The target is 5-hydroxyisourate hydrolase from the fungus Exophiala mesophila. Its binding site spans several strands and neighbouring loops, mixing hydrophobic and polar side chains with exposed backbone.

Target sequence: MASPITCHVLNTLSGTPAAGLNATLTLLSASDSNSVGQSPVSFTALTNEDGRVKDWTSTADKSLFDTLEQFATGERVPWSIKFEIGEWYDRQGVESFWPEVEVKFYVKKGERHYHVPVLVGPWTYTTYRGS

Starting nanobody: QVQLQESGGGLVQAGGSLRLSCAASGNTDGIVFMGWYRQAPGKEREFVASIIRGIVIIYADSVKGRFTISRDNAKNTVYLQMNSLKPEDTAVYYCAVIKLDDEDDGDLSSYWGQGTQVTVSS

Predicted complex (target, then binder):
Amino acid sequence: MASPITCHVLNTLSGTPAAGLNATLTLLSASDSNSVGQSPVSFTALTNEDGRVKDWTSTADKSLFDTLEQFATGERVPWSIKFEIGEWYDRQGVESFWPEVEVKFYVKKGERHYHVPVLVGPWTYTTYRGS
Amino acid sequence: QVQLQESGGGLVQAGGSLRLSCAASGNTDGIVFMGWYRQAPGKEREFVASIIRGIVIIYADSVKGRFTISRDNAKNTVYLQMNSLKPEDTAVYYCAVIKLDDEDDGDLSSYWGQGTQVTVSS
Repeated sequence: MASPITCHVLNTLSGTPAAGLNATLTLLSASDSNSVGQSPVSFTALTNEDGRVKDWTSTADKSLFDTLEQFATGERVPWSIKFEIGEWYDRQGVESFWPEVEVKFYVKKGERHYHVPVLVGPWTYTTYRGS
Repeated sequence: QVQLQESGGGLVQAGGSLRLSCAASGNTDGIVFMGWYRQAPGKEREFVASIIRGIVIIYADSVKGRFTISRDNAKNTVYLQMNSLKPEDTAVYYCAVIKLDDEDDGDLSSYWGQGTQVTVSS
């Protein structure tokens, strides 16, 4: 079962995938103002050897799929993926200007899949939405 | 597919100059990053210079002020002008591009050239 939200990160400093990078996927709108713990709904992952996240781990007991199902069809809901590139570059002895990179995007229920490609570097980052 | 062809390498005395070229051919739509890397014998490949979307230019500290990257957008060709060359610049120089494929979800693909040898004699 393919994840409804995926990402791909390339490191422009090395010209290779950004493997082992911590990523956090966060729902930016609470589905209920009385959410337990008052923490936003989030999911975590490490990028694989290809620099990709294909599956997310929930920080709560609700799956990513179930979380997306709670919205109305066609409803546009903001999400973010935060990449911990500062610590990732630190482990390599590289000083990054960015402590993290957070990409915010809308997800609409009823669409099949969302993919977030990011080029990272110590002094620049670039992201795109394809056609 | 994108195919990359580097040229312009060779033997040069210290203090001299060389100009490297990297021509991209094939399906070149969606190239968003073009860069140069180098690998000296027994060392890891290291970043040299890049140009992002033809606008944002980045250099490694070791080459700033000596190397200049430029692009001919009409030809999808990137150049590396290398001045004041030092024996430490001896390496195989590789061109790489990153393409944003809009076929499926706007994914990223990277392509590498075969490399061109630069040898700087003292």

All structures and binding outcomes here come from computer prediction, with nothing tested at the bench. Residues are numbered sequentially along each chain. Each round mutates the baseline, the best nanobody so far, which is replaced only when a variant beats it.

Round 1. What do F33S in CDR1 and I98W in CDR3 do together?

Prediction: Computed binding goes down sharply. Originally, F33 rests on target T12, and I98 on target L10 and L119. The mutant cannot be placed reliably, so its contacts are unknown and neither mutation can be singled out.

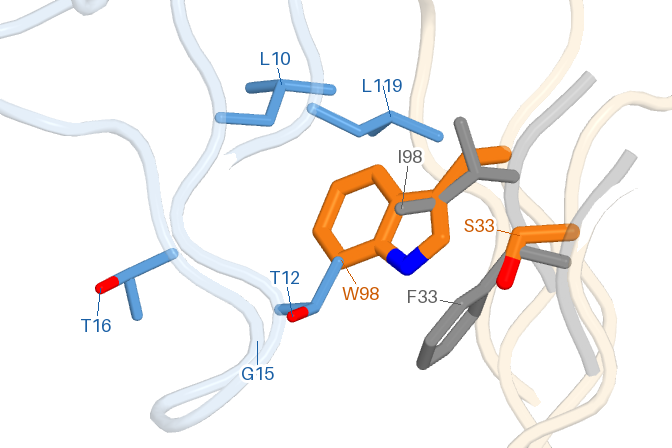
I98W and F33S near target L10, T12 and L119, with old side chains gray, new ones orange and target residues blue. Dashes in these pictures mark polar contacts in a single prediction; a bond that most other predictions lack is treated as absent in the text.

Round 2. What if D105N removes a charge from CDR3?

Prediction: Computed binding holds about level. Asparagine keeps the hydrogen bond to target H113 and the packing against H113 and H115, suggesting that the charge is dispensable.

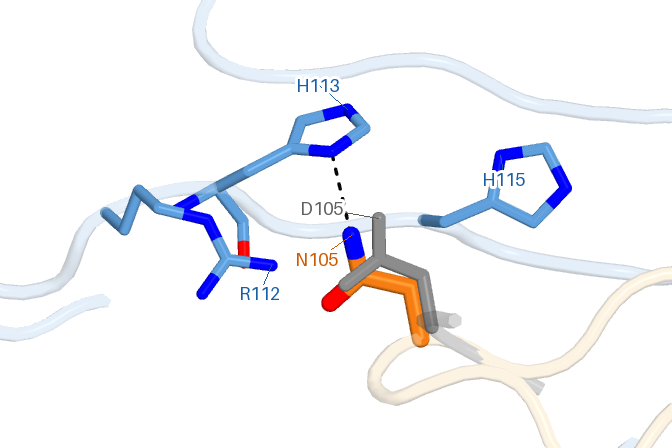
D105N beside target H113 and H115.

Round 3. How does F33S fare with I98E?

Prediction: The pair comes out far behind. No dependable pose emerges. Losing the ring against target T12 could hurt, as could putting a charge beside the hydrophobic target residues L10 and L119.

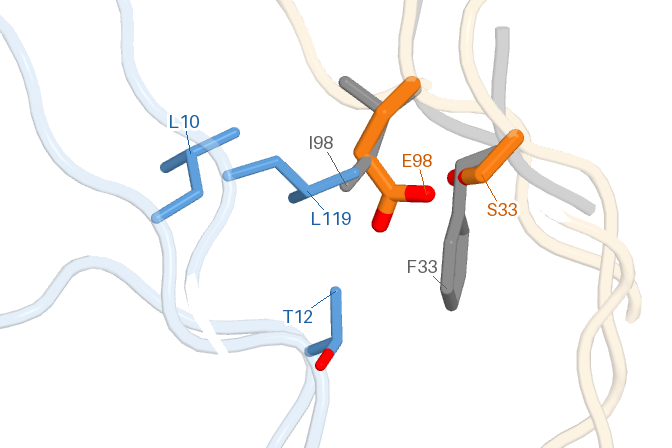
I98E and F33S near target L10, T12 and L119.

Round 4. What happens with G106N in CDR3?

Prediction: Computed binding goes up. Glycine only grazes target H115, P117 and G130, whereas asparagine hydrogen-bonds to the G130 backbone, plausibly anchoring the binder loop. G106N enters the baseline.

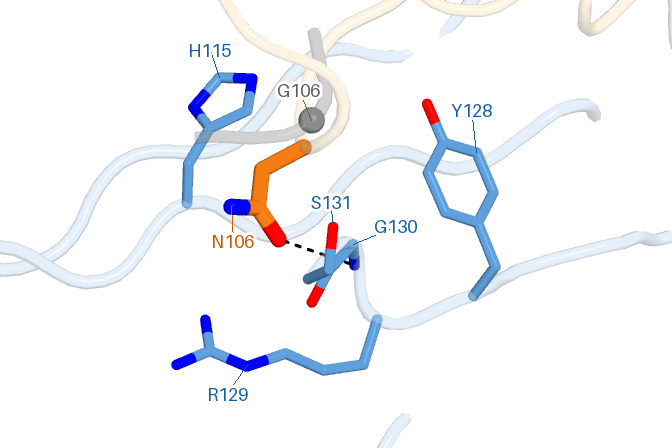
G106N near target H115 and G130.

Round 5. What comes of pairing V32L with N106Y?

Prediction: This variant comes out behind. Leucine packs against target L119, which valine hardly reaches, and against Y128. Tyrosine lies against target G130 but trades the hydrogen bond there for one from its own backbone to target Y128. That trade may be the cost, though V32L could contribute.

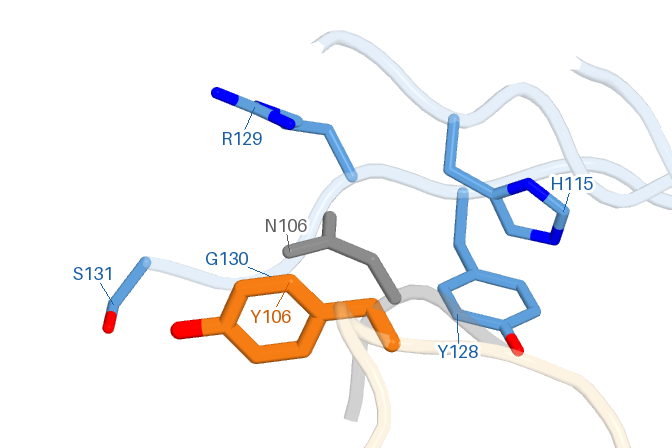
N106Y near target Y128 and G130.

Round 6. What about R53K with D107N?

Prediction: Computed binding goes down. Lysine settles against target Y128, where arginine has no lasting contact. D107 hydrogen-bonds to target H8 and H115 and forms a salt bridge with target R52, while asparagine makes only a hydrogen bond to R52. The thinner polar network is a possible cause.

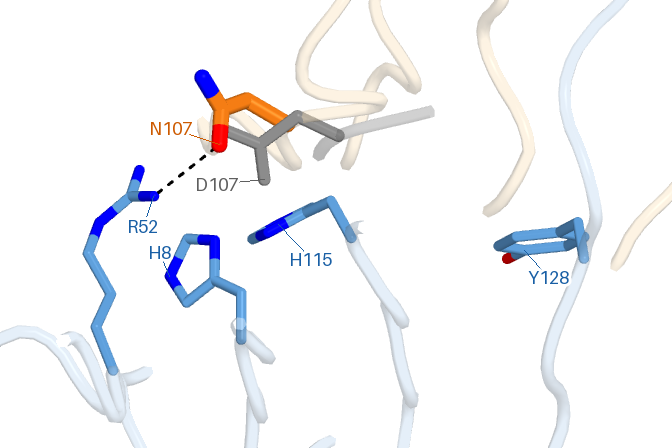
D107N near target H8, R52 and H115.

Round 7. Does I58V in CDR2 make a difference?

Prediction: Computed binding is essentially unchanged. Isoleucine covers target W123 and T124, and the shorter valine holds only W123, apparently at little cost. I58 stays.

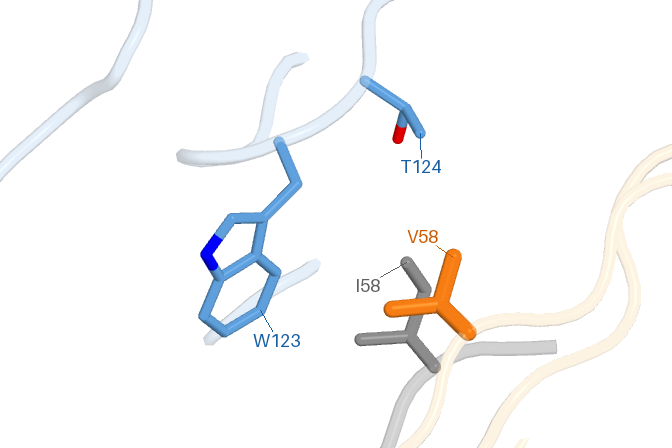
I58V beside target W123 and T124.

Round 8. How do R53D and S110L perform?

Prediction: They come out ahead, and both join the baseline. Neither old residue holds a stable contact. Aspartate now hydrogen-bonds to and packs against target Y128, while leucine brushes target L10, G15 and T16. Binder L108 also reaches target H8, and binder W112 bonds to the target G15 backbone, so the benefit may be spread across the interface.

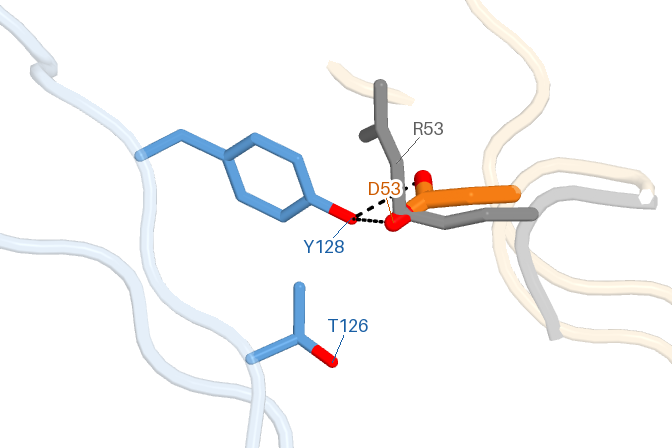
R53D near target T126 and Y128.

Round 9. What follows from I52V and L108Y?

Prediction: Computed binding goes down steeply. Valine, like isoleucine, only skims target T124 and T126. L108 sits against target H8, L10, P117 and L119, whereas tyrosine leaves H8 and L10 for V118 and Y128. Target Y128 loses its packing with binder V32 and its hydrogen bond to binder D53, suggesting that the new ring intrudes.

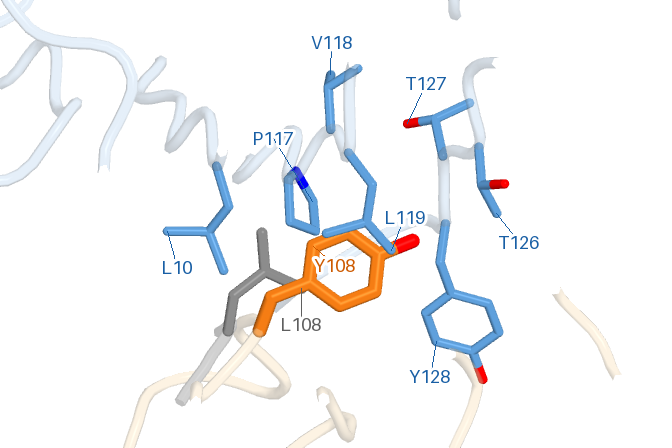
L108Y among target P117, V118, L119 and Y128.

Round 10. What do D53L, I98Y and L110F produce?

Prediction: The trio comes out far behind. Leucine gives up the hydrogen bond to target Y128 and rests on T126. Tyrosine keeps target L10 and L119 and bonds to Y128, while phenylalanine presses on target L10 and G15. The nanobody shifts, perhaps to fit the larger rings, and its D107 loses the bond to target H8.

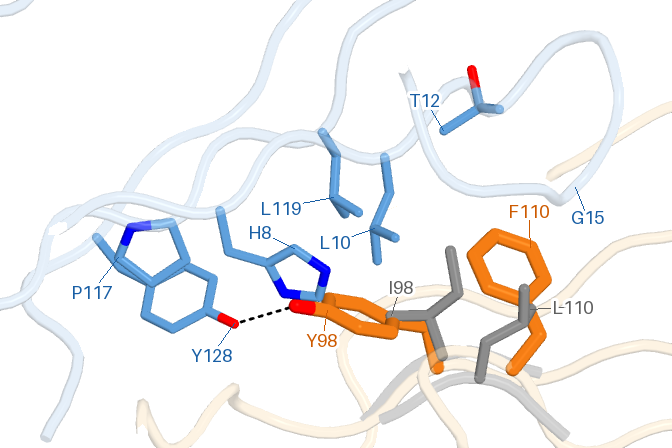
I98Y and L110F near target L10, G15, L119 and Y128.

Round 11. What if L108Y is paired with I52F?

Prediction: Computed binding again goes far down. Phenylalanine gains packing on target L119 and T126, but tyrosine sits as in round 9, and binder V32 and D53 lose the same links to target Y128. L108Y is the likely cause, though it is never tested alone.

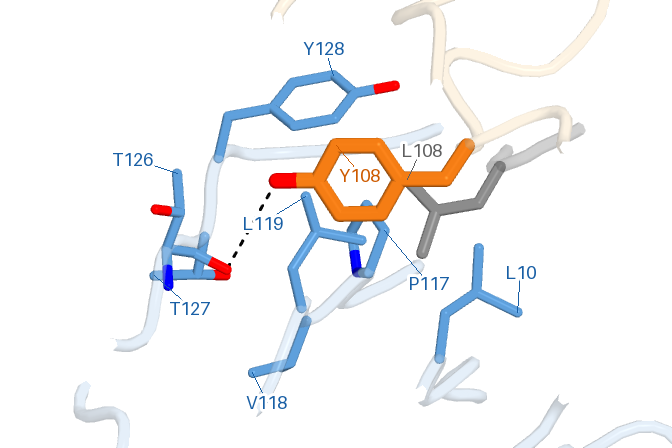
L108Y near target L10, P117, L119 and Y128.

Round 12. Where do I52L and D107G leave the design?

Prediction: It comes out roughly even with the baseline. Leucine touches the target only lightly, and glycine forfeits the bonds to target H8, H115 and R52. Binder N106 gains a hydrogen bond to the target H115 backbone and packing on P117, which may compensate. The salt bridge thus appears nonessential in this setting.

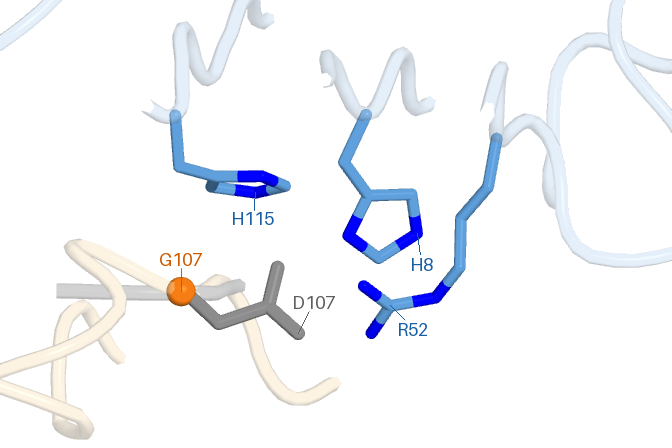
D107G near target H8, R52 and H115.

Round 13. What is the effect of N106G with L110D?

Prediction: Computed binding goes down. In this baseline, N106 bonds to the target R129 backbone and lies against G130; glycine keeps only faint contact. Aspartate brings a charge near target L10, and binder W112 loses its bond to target G15. The result agrees with round 4, although either mutation may matter.

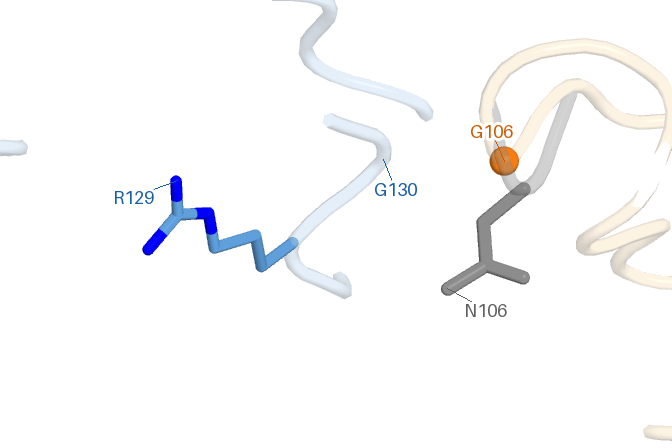
N106G beside target R129 and G130.

Round 14. How does the design respond to F33D, D53L and L108S?

Prediction: It comes out far behind. Aspartate loses the packing on target T12, leucine lets go of target Y128, and serine has no lasting hold on the target patch around L10 and P117. The pose moves, plausibly because so much hydrophobic contact disappears at once.

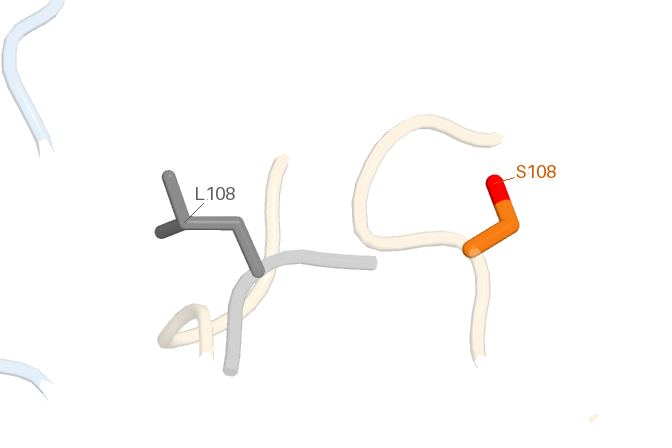
L108S, with the old binder laid onto the new pose and no target residue close enough to draw.

Round 15. Do D53Q and I58L change anything?

Prediction: Computed binding scarcely moves. Glutamine stays against target Y128 without the hydrogen bond, and leucine keeps target T124 but drops W123. Neither lost contact seems essential, though new packing of binder D105 on target H115 may offset them.

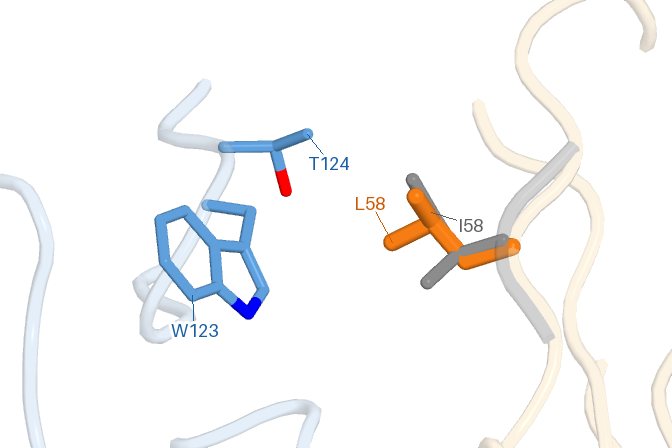
I58L beside target W123 and T124.

Round 16. What results from F33P, D53K and D105E?

Prediction: Computed binding goes down heavily. The old residues engage target T12, Y128 and H113, respectively, but the mutant has no trustworthy pose to explain the drop. Proline removes the aromatic ring and might also distort the CDR1 backbone.

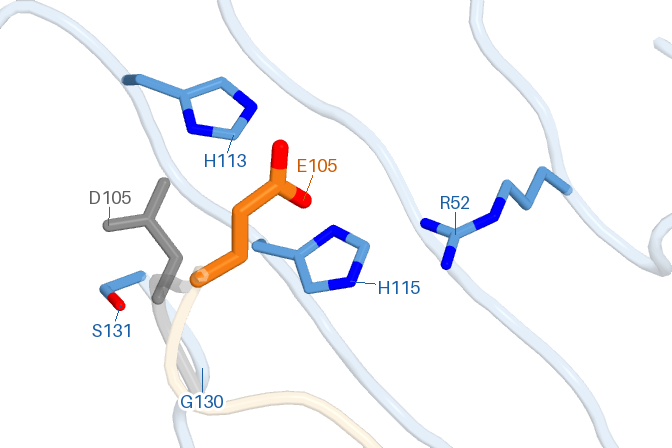
D105E near target H113, H115 and S131.

Round 17. How do D102I, E103D and L108I fare in CDR3?

Prediction: They come out ahead, and all are kept. I102 reaches target G130, where aspartate makes no stable contact, while binder position 103 stays unengaged. I108 retains target H8, L10 and P117, gives up L119, and hydrogen-bonds to H8 through its own backbone. Either isoleucine could plausibly explain the gain, but no mutation is isolated.

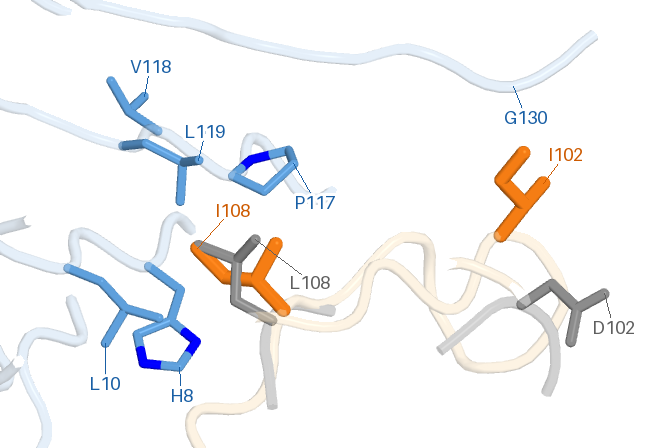
L108I and D102I near target H8, L10, P117 and G130.

The best design carries R53D, D102I, E103D, G106N, L108I and S110L, and comes out far ahead of the starting nanobody in the prediction.

Final sequence: QVQLQESGGGLVQAGGSLRLSCAASGNTDGIVFMGWYRQAPGKEREFVASIIDGIVIIYADSVKGRFTISRDNAKNTVYLQMNSLKPEDTAVYYCAVIKLDIDDDNDISLYWGQGTQVTVSS

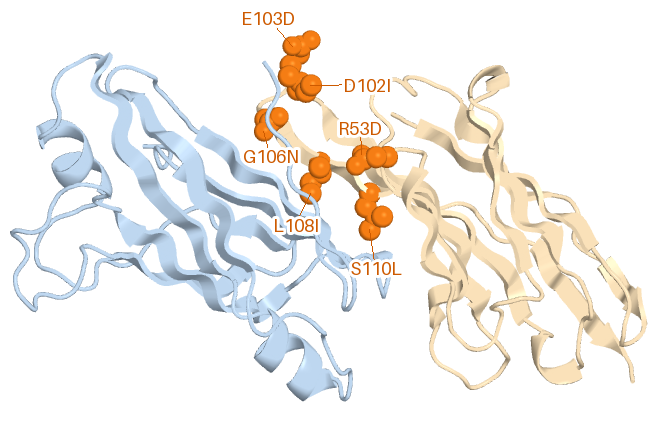
The final complex, with the target pale blue, the binder pale orange and side chains that differ from the start as orange spheres.

What does this target want from a binder?

The predictions favor a branched, aliphatic centre: binder I98 against target L10 and L119, I108 against target H8, L10 and P117, and L110 beside target G15 and T16. Binder aromatics F33, Y37, F47 and W112 cover the target stretch from T12 to G15.

Around that centre, they favor short polar side chains. Binder N106, which bonds to exposed target backbone, has the clearest support. Binder D53 meets target Y128, D105 meets target H113, and D107 meets target H8, R52 and H115, yet each of these charges can be removed in some variant without a clear computed loss.

The predictions argue against replacing binder F33, or putting large rings or polar side chains at binder positions 98 and 108. Every such variant falls far behind, although each also carries other mutations.